Recognition of Coxiella burnetii ribonuclease H by a helical minibinder

The target was ribonuclease H from Coxiella burnetii, an enzyme of the family that cleaves the RNA strand of RNA–DNA hybrids. The site lay across a set of beta strands and their adjoining loops and helices.

Target sequence: MAKQEQNIVYLYCDGACRGNPGPGGWGVLLRYNQHERQLHGGVANTTNNQMELTAAIEGLKSLKKPCQVVVTTDSQYLRRGITEWLPVWKRRGWRTSNKKPVKNQPLWETLEREVERHTIVWHWVKGHSGHAENEIADELANRGIDEVLKRGVQ

Starting binder, 69 residues: NNNSSGGKSKKELKEERKERKEFILEVRYLFKAIQLKRAYKKTGDPEHLKQLKEAKASYEKELKKIKAQ

Here is the predicted structure of the unmutated complex.
């Protein structure tokens, strides 16, 4: 019989975008045991919703083996997608009630694959709630934007 | 005491510790519940359902203790 709980990974993620569409970034803070990892990236022409999805995807994808993960985000887009939309979309073959293609379907499918690889507990927080870890993820997302803009300026 | 830029009152710190305890307790329960539900789905063994009820009762009891502090 297993004696101990598996190590829990705490994943904090955020997306940001200047304009919609516009230059965007994503940030991830991972904590497990006494270890911490920070990840970030940027995309020249994207949306806030795409960056929120990308942050969660990149955080989970960075975990090389199945983990127990607490994903903390203030994203209402992720919350509604995970809790309300995804079950319905899958049943309907990825079509909305108006039979239009689901927005961001490839990103949602990628996220679902990563979610299924792990055991996930979602922790939905309110934006601007003073959670230090989410502030770090936001800073990382903005670093991604800054790097994209620097490349554009040279 | 704390400086104005980073300080929190003693009351605020106590409430944050209480909320953290509640969150950790909930996370532990949720992962245990997932494990037991998956085991039941895989085996059909009602022992997993019994253990799930016990885990829920234990969680609710401990949560009550924290909230009473």
């Amino acid at each position: 019989m297993a004696k101990q709980e598996q190590n829990i990974v705490y994943l904090y993620c955020d997306g940001a975008c200047r304009g919609n569409p516009g230059p965007g970034g994503w940030g991830v803070l991972l904590r497990y045991n006494q270890h911490e990892r920070q990840l970030h990236g940027g995309v020249a022409n994207t949306t806030n919703n795409q960056m929120e999805l990308t942050a969660a995807i990149e955080g989970l994808k960075s975990l090389k083996k199945p983990c127990q993960v607490v994903v903390t985000t203030d994203s209402q887009y992720l919350r509604r997608g995970i809790t309300e939309w995804l079950p319905v979309w899958k049943r309907r073959g990825w079509r909305t009630s108006n039979k239009k293609p689901v927005k961001n379907q490839p990103l949602w499918e990628t996220l679902e694959r990563e979610v299924e690889r792990h055991t996930i507990v979602w922790h939905w927080v309110k934006g601007h709630s003073g959670h230090a870890e989410n502030e770090i993820a936001d800073e990382l997302a903005n670093r991604g934007i800054d790097e994209v803009l620097k490349r554009g300026v040279q | 005491n704390n400086n104005s830029s980073g300080g929190k009152s003693k009351k605020e710190l106590k409430e944050e510790r209480k909320e953290r305890k509640e969150f950790i307790l909930e996370v532990r329960y949720l992962f245990k519940a997932i494990q037991l539900k998956r085991a039941y789905k895989k085996t059909g063994d009602p022992e997993h359902l019994k253990q799930l009820k016990e885990a829920k009762a234990s969680y609710e009891k401990e949560l009550k203790k924290i909230k009473a502090q």

The binder met the site with its first helix. Its Phe23 rested against target His123, Val27 against Val70, Leu30 against Val121 and Ile34 against Thr119, while its Phe31 spread over target Ile8, Gln68, Val69, Val70, Thr119 and Val121. Binder Arg28 formed a salt bridge with target Glu5, and binder Arg38 a hydrogen bond with target Thr119.

All structures and binding effects described here, however plausible, were computed and not measured. Each variant was made from, and compared with, the best design so far, called the baseline. Replacements always refer to the binder.

With p.Val27Thr, p.Phe31Leu and p.His48Asp in place, the baseline was predicted to remain the better binder. The binder shifted on the target, and Thr27 only grazed target Val70 and Val121. Leu31 kept much of the phenylalanine's footprint but lost target Val69 and Val70, while position 48, on the second helix, made no lasting contact before or after. A hydroxyl may have been unwelcome beside the target's valines, but the replacements could not be judged separately.

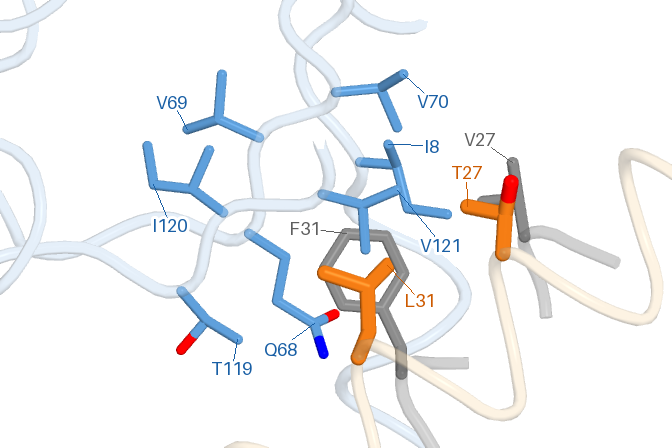
Replacements p.Phe31Leu and p.Val27Thr near target Ile8, Val70 and Val121, with old side chains gray, new ones orange and target residues blue. Here and below, any dashes link polar atoms that lie close in one sampled model; the text counts only contacts that most of the models share.

In the next variant, p.Phe31Thr alone sharply lowered predicted binding. No reliable arrangement of the complex emerged. Threonine is short, partly polar and a poor helix former, so it probably could not cover the largely nonpolar patch around target Ile8 and Val121 that the aromatic ring had buried.

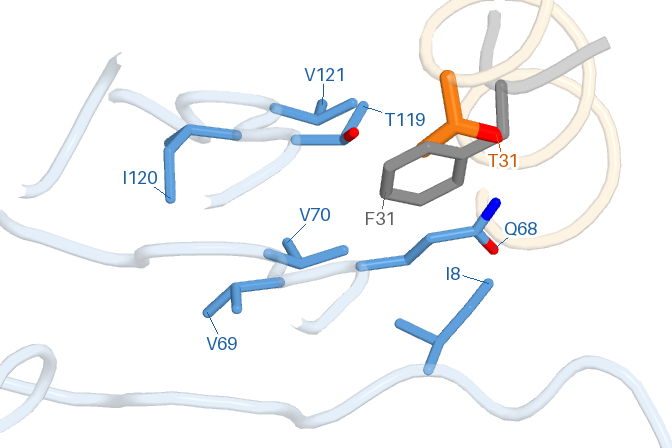
Replacement p.Phe31Thr with target Ile8, Gln68, Val70, Thr119 and Val121.

The binder was then changed by p.Leu30Ile, p.Phe31Ala and p.Arg38Ser. What followed was a severe impairment of predicted binding, and the binder could not be placed with confidence. Alanine removed most of the bulk at position 31, and serine was probably too short to reach target Thr119 as arginine had. The first of these losses echoed the threonine result, although any of the replacements could have contributed.

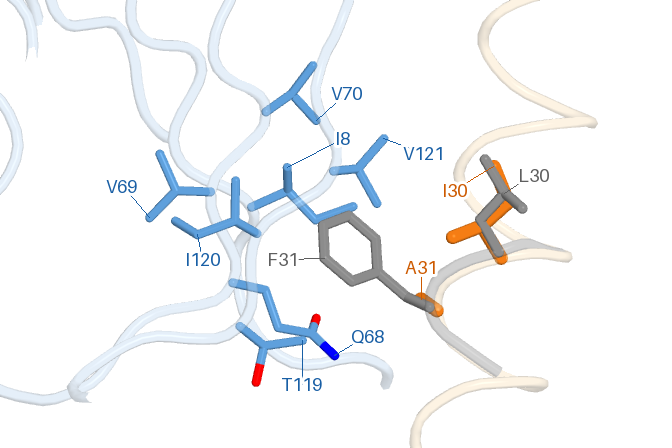
Replacements p.Phe31Ala and p.Leu30Ile, laid onto the baseline's pose, with target Ile8, Val70, Thr119 and Val121.

Once p.Phe31Leu, p.Gln35Lys and p.His48Phe were introduced, the baseline was outperformed in predicted binding. Leu31 lay against target Ile8, Gln68, Thr119 and Val121. Where Gln35 had made no lasting contact, Lys35 hydrogen-bonded to target Gln68 and leaned on both it and Thr119, a role suited to a long carbon chain with a polar tip. Binder Arg38 gained a hydrogen bond to the backbone of target His118, and Phe48 stayed out of the interface. The new polar contacts offered a plausible explanation, though no replacement was isolated. All three were carried into the new baseline.

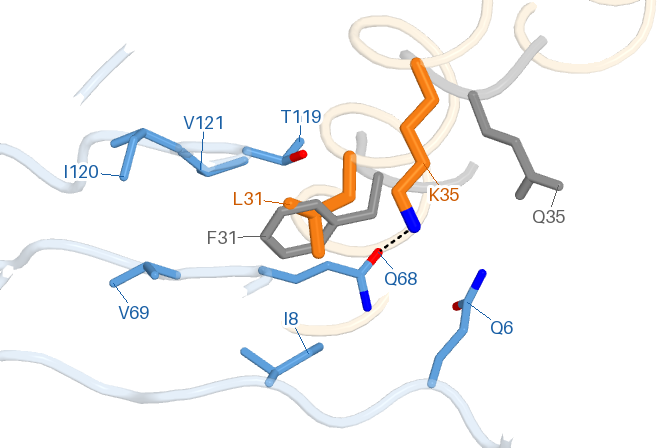
Replacements p.Phe31Leu and p.Gln35Lys with target Ile8, Gln68, Thr119 and Val121.

Here the pair p.Leu30Met and p.Leu31Asp greatly reduced predicted binding. The modelling gave no dependable complex. Methionine preserved the nonpolar character of the side chain facing target Val121, whereas aspartate brought a charge to the patch that Leu31 had covered. The cost of stripping water from that carboxylate made it the likelier cause.

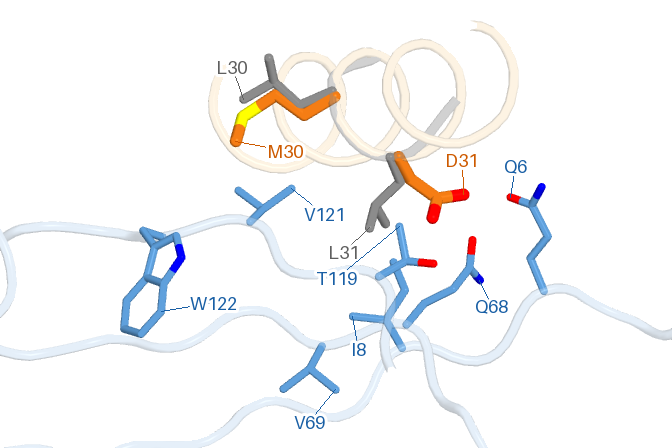
Replacements p.Leu31Asp and p.Leu30Met, laid onto the baseline's pose, with target Ile8, Gln68, Thr119 and Val121.

Another variant carried p.Phe23Asn and p.Leu30Arg. The predicted consequence was a large impairment of binding. Asn23 lost the contact that phenylalanine had made with target His123. Arg30 still lay against target Val121 and added a hydrogen bond to the backbone of Trp122. The contacts thus pointed to the missing ring at position 23, although the pair was tested only as a whole.

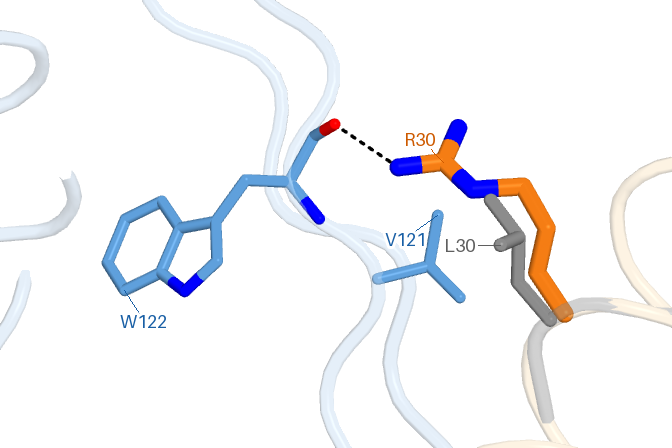
Replacement p.Leu30Arg with target Val121 and Trp122.

When p.Leu30Pro and p.Leu31Lys were made together, the baseline was predicted to be by far the better binder. No credible binding position was found. Proline lacks the amide hydrogen needed within a helix and may have distorted the segment facing target Val121. Lysine put a charge where leucine had met nonpolar surface, and either change might have sufficed.

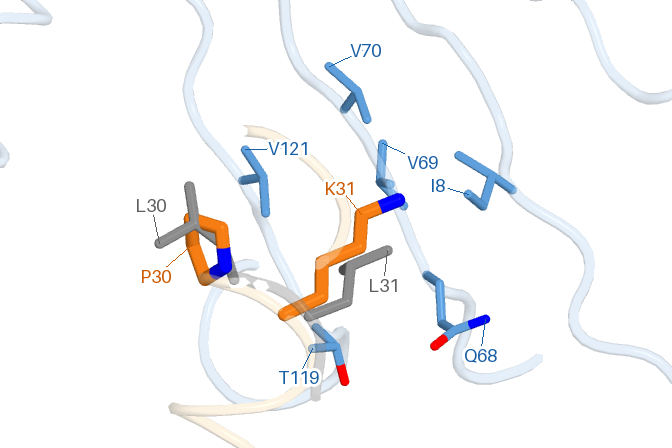
Replacements p.Leu31Lys and p.Leu30Pro, laid onto the baseline's pose, with target Ile8, Val70, Thr119 and Val121.

On its own, p.Phe23Ile lowered predicted binding steeply. The binder no longer settled into a trustworthy position. Since isoleucine is also hydrophobic, that property alone was evidently insufficient. Together with the asparagine variant, this suggested that target His123 was best met by the reach and flat face of an aromatic ring.

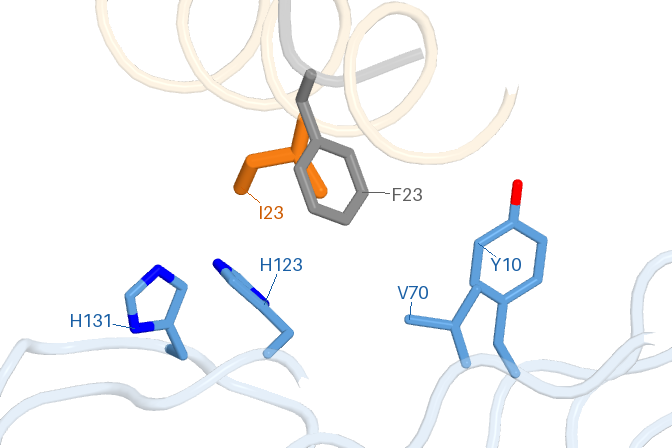
Replacement p.Phe23Ile with target Tyr10, Val70 and His123.

The binder was next altered by p.Arg38Gln, and the result was weaker predicted binding. In the baseline, Arg38 donated hydrogen bonds to the backbone of target Val115 and His118, whereas Gln38 found no stable partner. Binder Lys35 also stopped resting against target Gln68, though Phe23 gained contact with target Tyr10. The shorter, neutral amide apparently could not stand in for a guanidinium group reaching exposed backbone carbonyls.

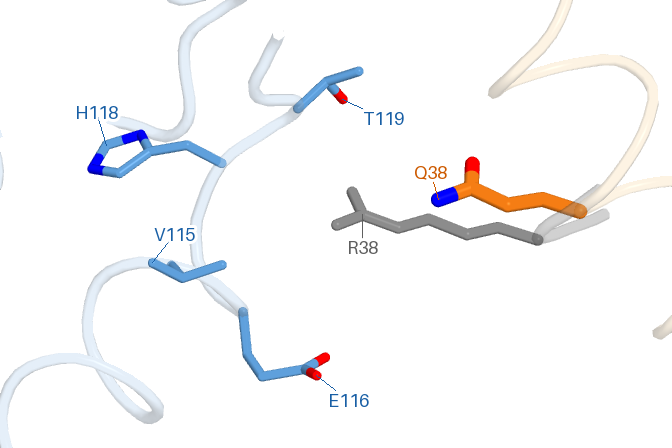
Replacement p.Arg38Gln with target Val115, Glu116 and His118.

With p.Val27Ala in place, the baseline was expected to stay the stronger binder. Ala27 still touched target Val70, and the interface adjusted around it. Binder Phe23 reached target Tyr10 and Val70, and binder Arg20 formed a salt bridge with target Glu133, but Arg38 lost its bond to the target His118 backbone. Valine may have filled the space more completely and kept the helix better seated.

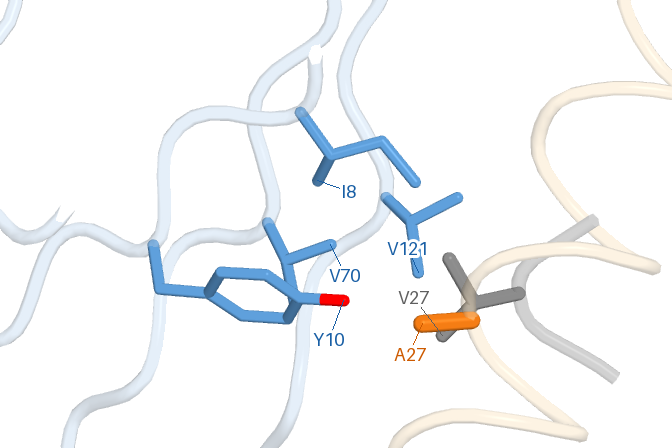
Replacement p.Val27Ala with target Ile8, Tyr10, Val70 and Val121.

Here p.Ile24Met raised predicted binding. Ile24 had made no persistent contact, and Met24 only brushed target Ile8 and Tyr10. A longer, flexible side chain may have extended the nonpolar rim of the interface, and methionine also suits a helix better than isoleucine, but such light contacts did not fully explain the gain. Met24 was retained in the baseline.

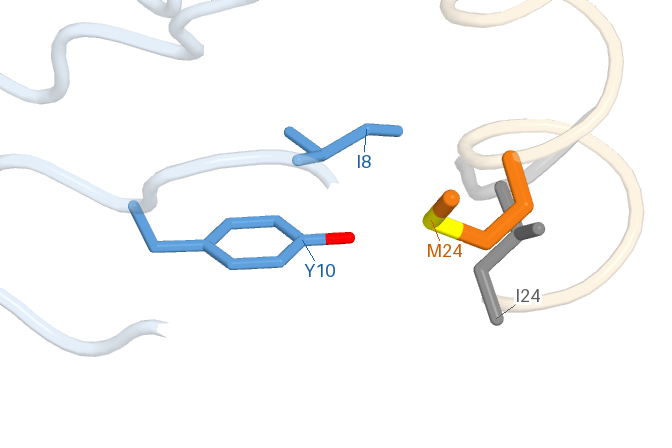
Replacement p.Ile24Met with target Ile8 and Tyr10.

The binder then received p.Arg28Leu and p.Leu30Arg. What followed was an enhancement of predicted binding. Arg28 no longer held its original salt bridge in the baseline, so little was given up when Leu28 took its place and settled against target Gln4. Arg30 kept the contact with target Val121, presumably through its carbon chain, with the charge left near water. Its acceptance here strengthened the suspicion that Asn23 had caused the earlier loss. Both replacements entered the baseline, their separate contributions unknown.

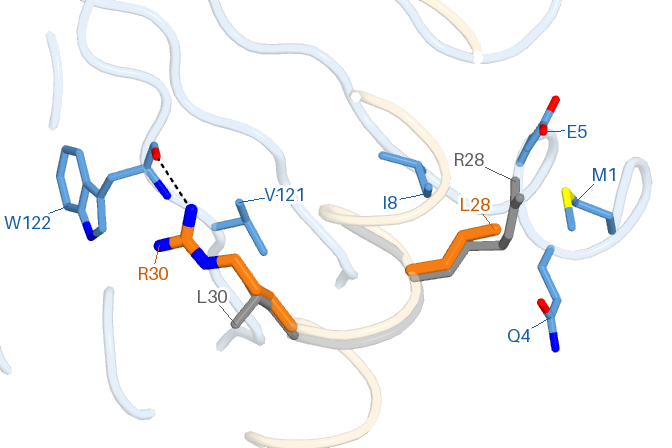
Replacements p.Arg28Leu and p.Leu30Arg with target Gln4, Glu5, Val121 and Trp122.

After p.Leu28Arg and p.Ile34Lys were introduced, the baseline was predicted to bind much better than the variant. The restored Arg28 lost the contact with target Gln4. Lys34 stayed against target Thr119 and added a hydrogen bond to the Ile120 backbone. Binder Lys35, however, came away from Thr119, and Arg38 traded its bond to the target Val115 backbone and a salt bridge with Glu116 for a hydrogen bond to Thr119. The new bonds apparently did not repay these losses, which could not be assigned to one replacement.

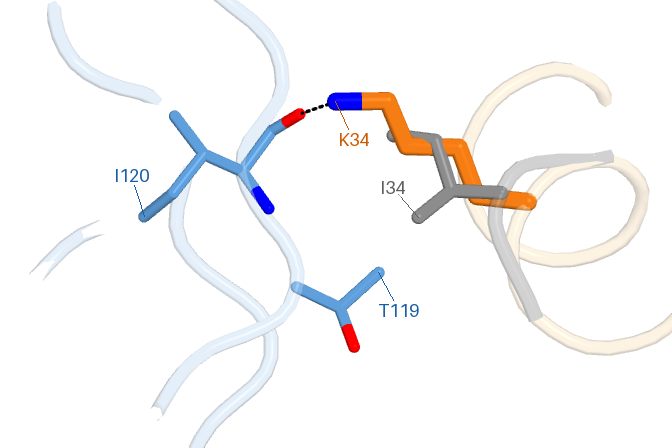
Replacement p.Ile34Lys with target Thr119 and Ile120.

In combination, p.Leu28Phe, p.Arg30Ala and p.Arg38Thr strongly lowered predicted binding. Phe28 met target Ile8 instead of Gln4, and Ala30 still touched target Val121. Thr38 made none of arginine's links to target Val115, Glu116 and His118. Binder Leu31 also lost target Thr119, and Lys35 lost target Gln68. Removing Arg38 probably loosened this end of the helix, though the other replacements may have added to the damage.

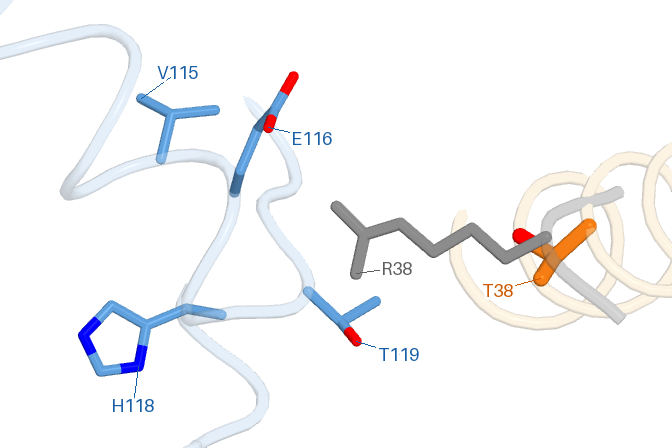
Replacement p.Arg38Thr with target Val115, Glu116, His118 and Thr119.

The binder was changed by p.Arg38Glu alone, and impairment of binding was the predicted result. Glu38 made no lasting contact, and binder Lys35 slipped off target Thr119. A carboxylate cannot donate hydrogen bonds to the carbonyls of target Val115 and His118, and would be repelled by Glu116. As neutral glutamine had also fallen short, the loss of arginine's bonds may have mattered more than the repulsion.

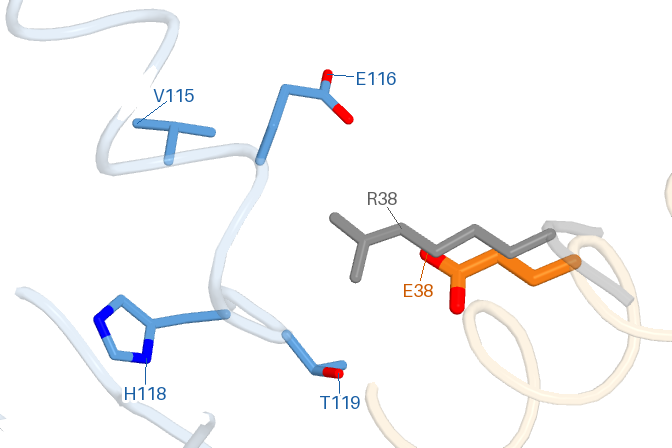
Replacement p.Arg38Glu with target Val115, Glu116 and His118.

With p.Val27Met and p.Ile34Met, the baseline remained much the better binder by prediction. Met27 extended beyond target Val70 to Tyr10 and His123, while Met34 moved from target Thr119 to Ile120. Binder Phe23 and Met24 rested against target Tyr10, and Leu28 reached target Ile8. Yet binder Lys35 lost target Thr119, and Arg38 lost its links to target Val115 and Glu116. The longer side chains may have tilted the helix, broadening contact at one end at the expense of the other.

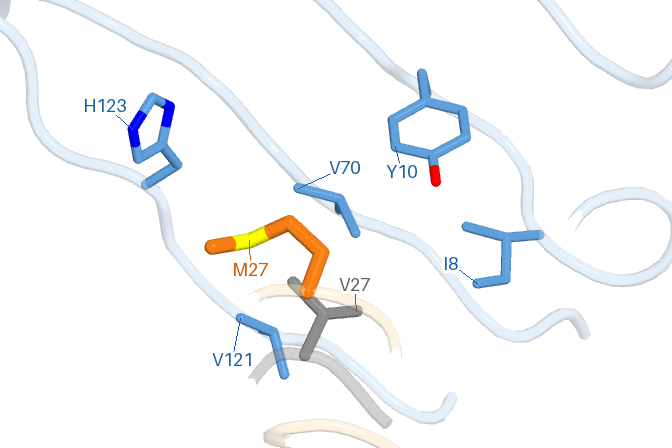
Replacement p.Val27Met with target Tyr10, Val70 and His123.

The best design overall therefore carried p.Ile24Met, p.Arg28Leu, p.Leu30Arg, p.Phe31Leu, p.Gln35Lys and p.His48Phe. It was predicted to bind far better than the starting binder, with a confidently modelled interface in which Met24 lay against target Glu5.

Final binder: NNNSSGGKSKKELKEERKERKEFMLEVLYRLKAIKLKRAYKKTGDPEFLKQLKEAKASYEKELKKIKAQ

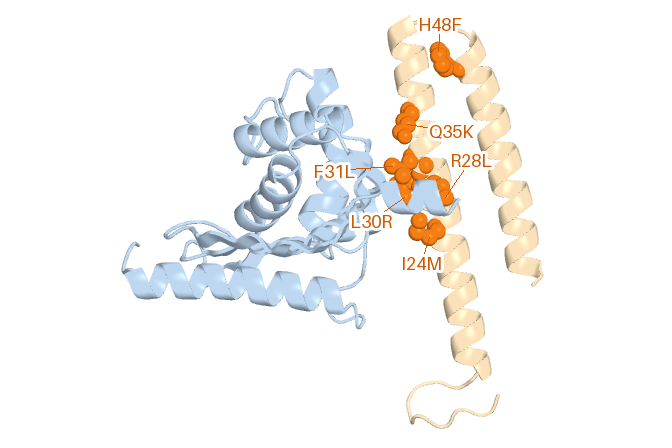
The whole final complex, with the target pale blue, the binder pale orange and side chains that differ from the start shown as orange spheres.

Overall, the predictions favored a helix with a nonpolar center and long basic side chains at one end. Binder position 31 called for a substantial hydrophobic residue, leucine or phenylalanine, over target Ile8 and Val121. Position 23 favored phenylalanine against target His123, and position 38 arginine directed at target Glu116 and the backbone of Val115 and His118. The compact, branched Val27 and Ile34 were never bettered against target Val70 and Thr119. Methionine suited position 24, and position 30 accepted leucine or arginine beside target Val121. Lys35 at target Gln68 and Leu28 at target Gln4 had support only in combination with other replacements. The predictions argued against small or charged residues at position 31, loss of the ring at 23, shorter or acidic residues at 38, proline within the helix, and added contacts that came at the cost of the bonds made by Arg38.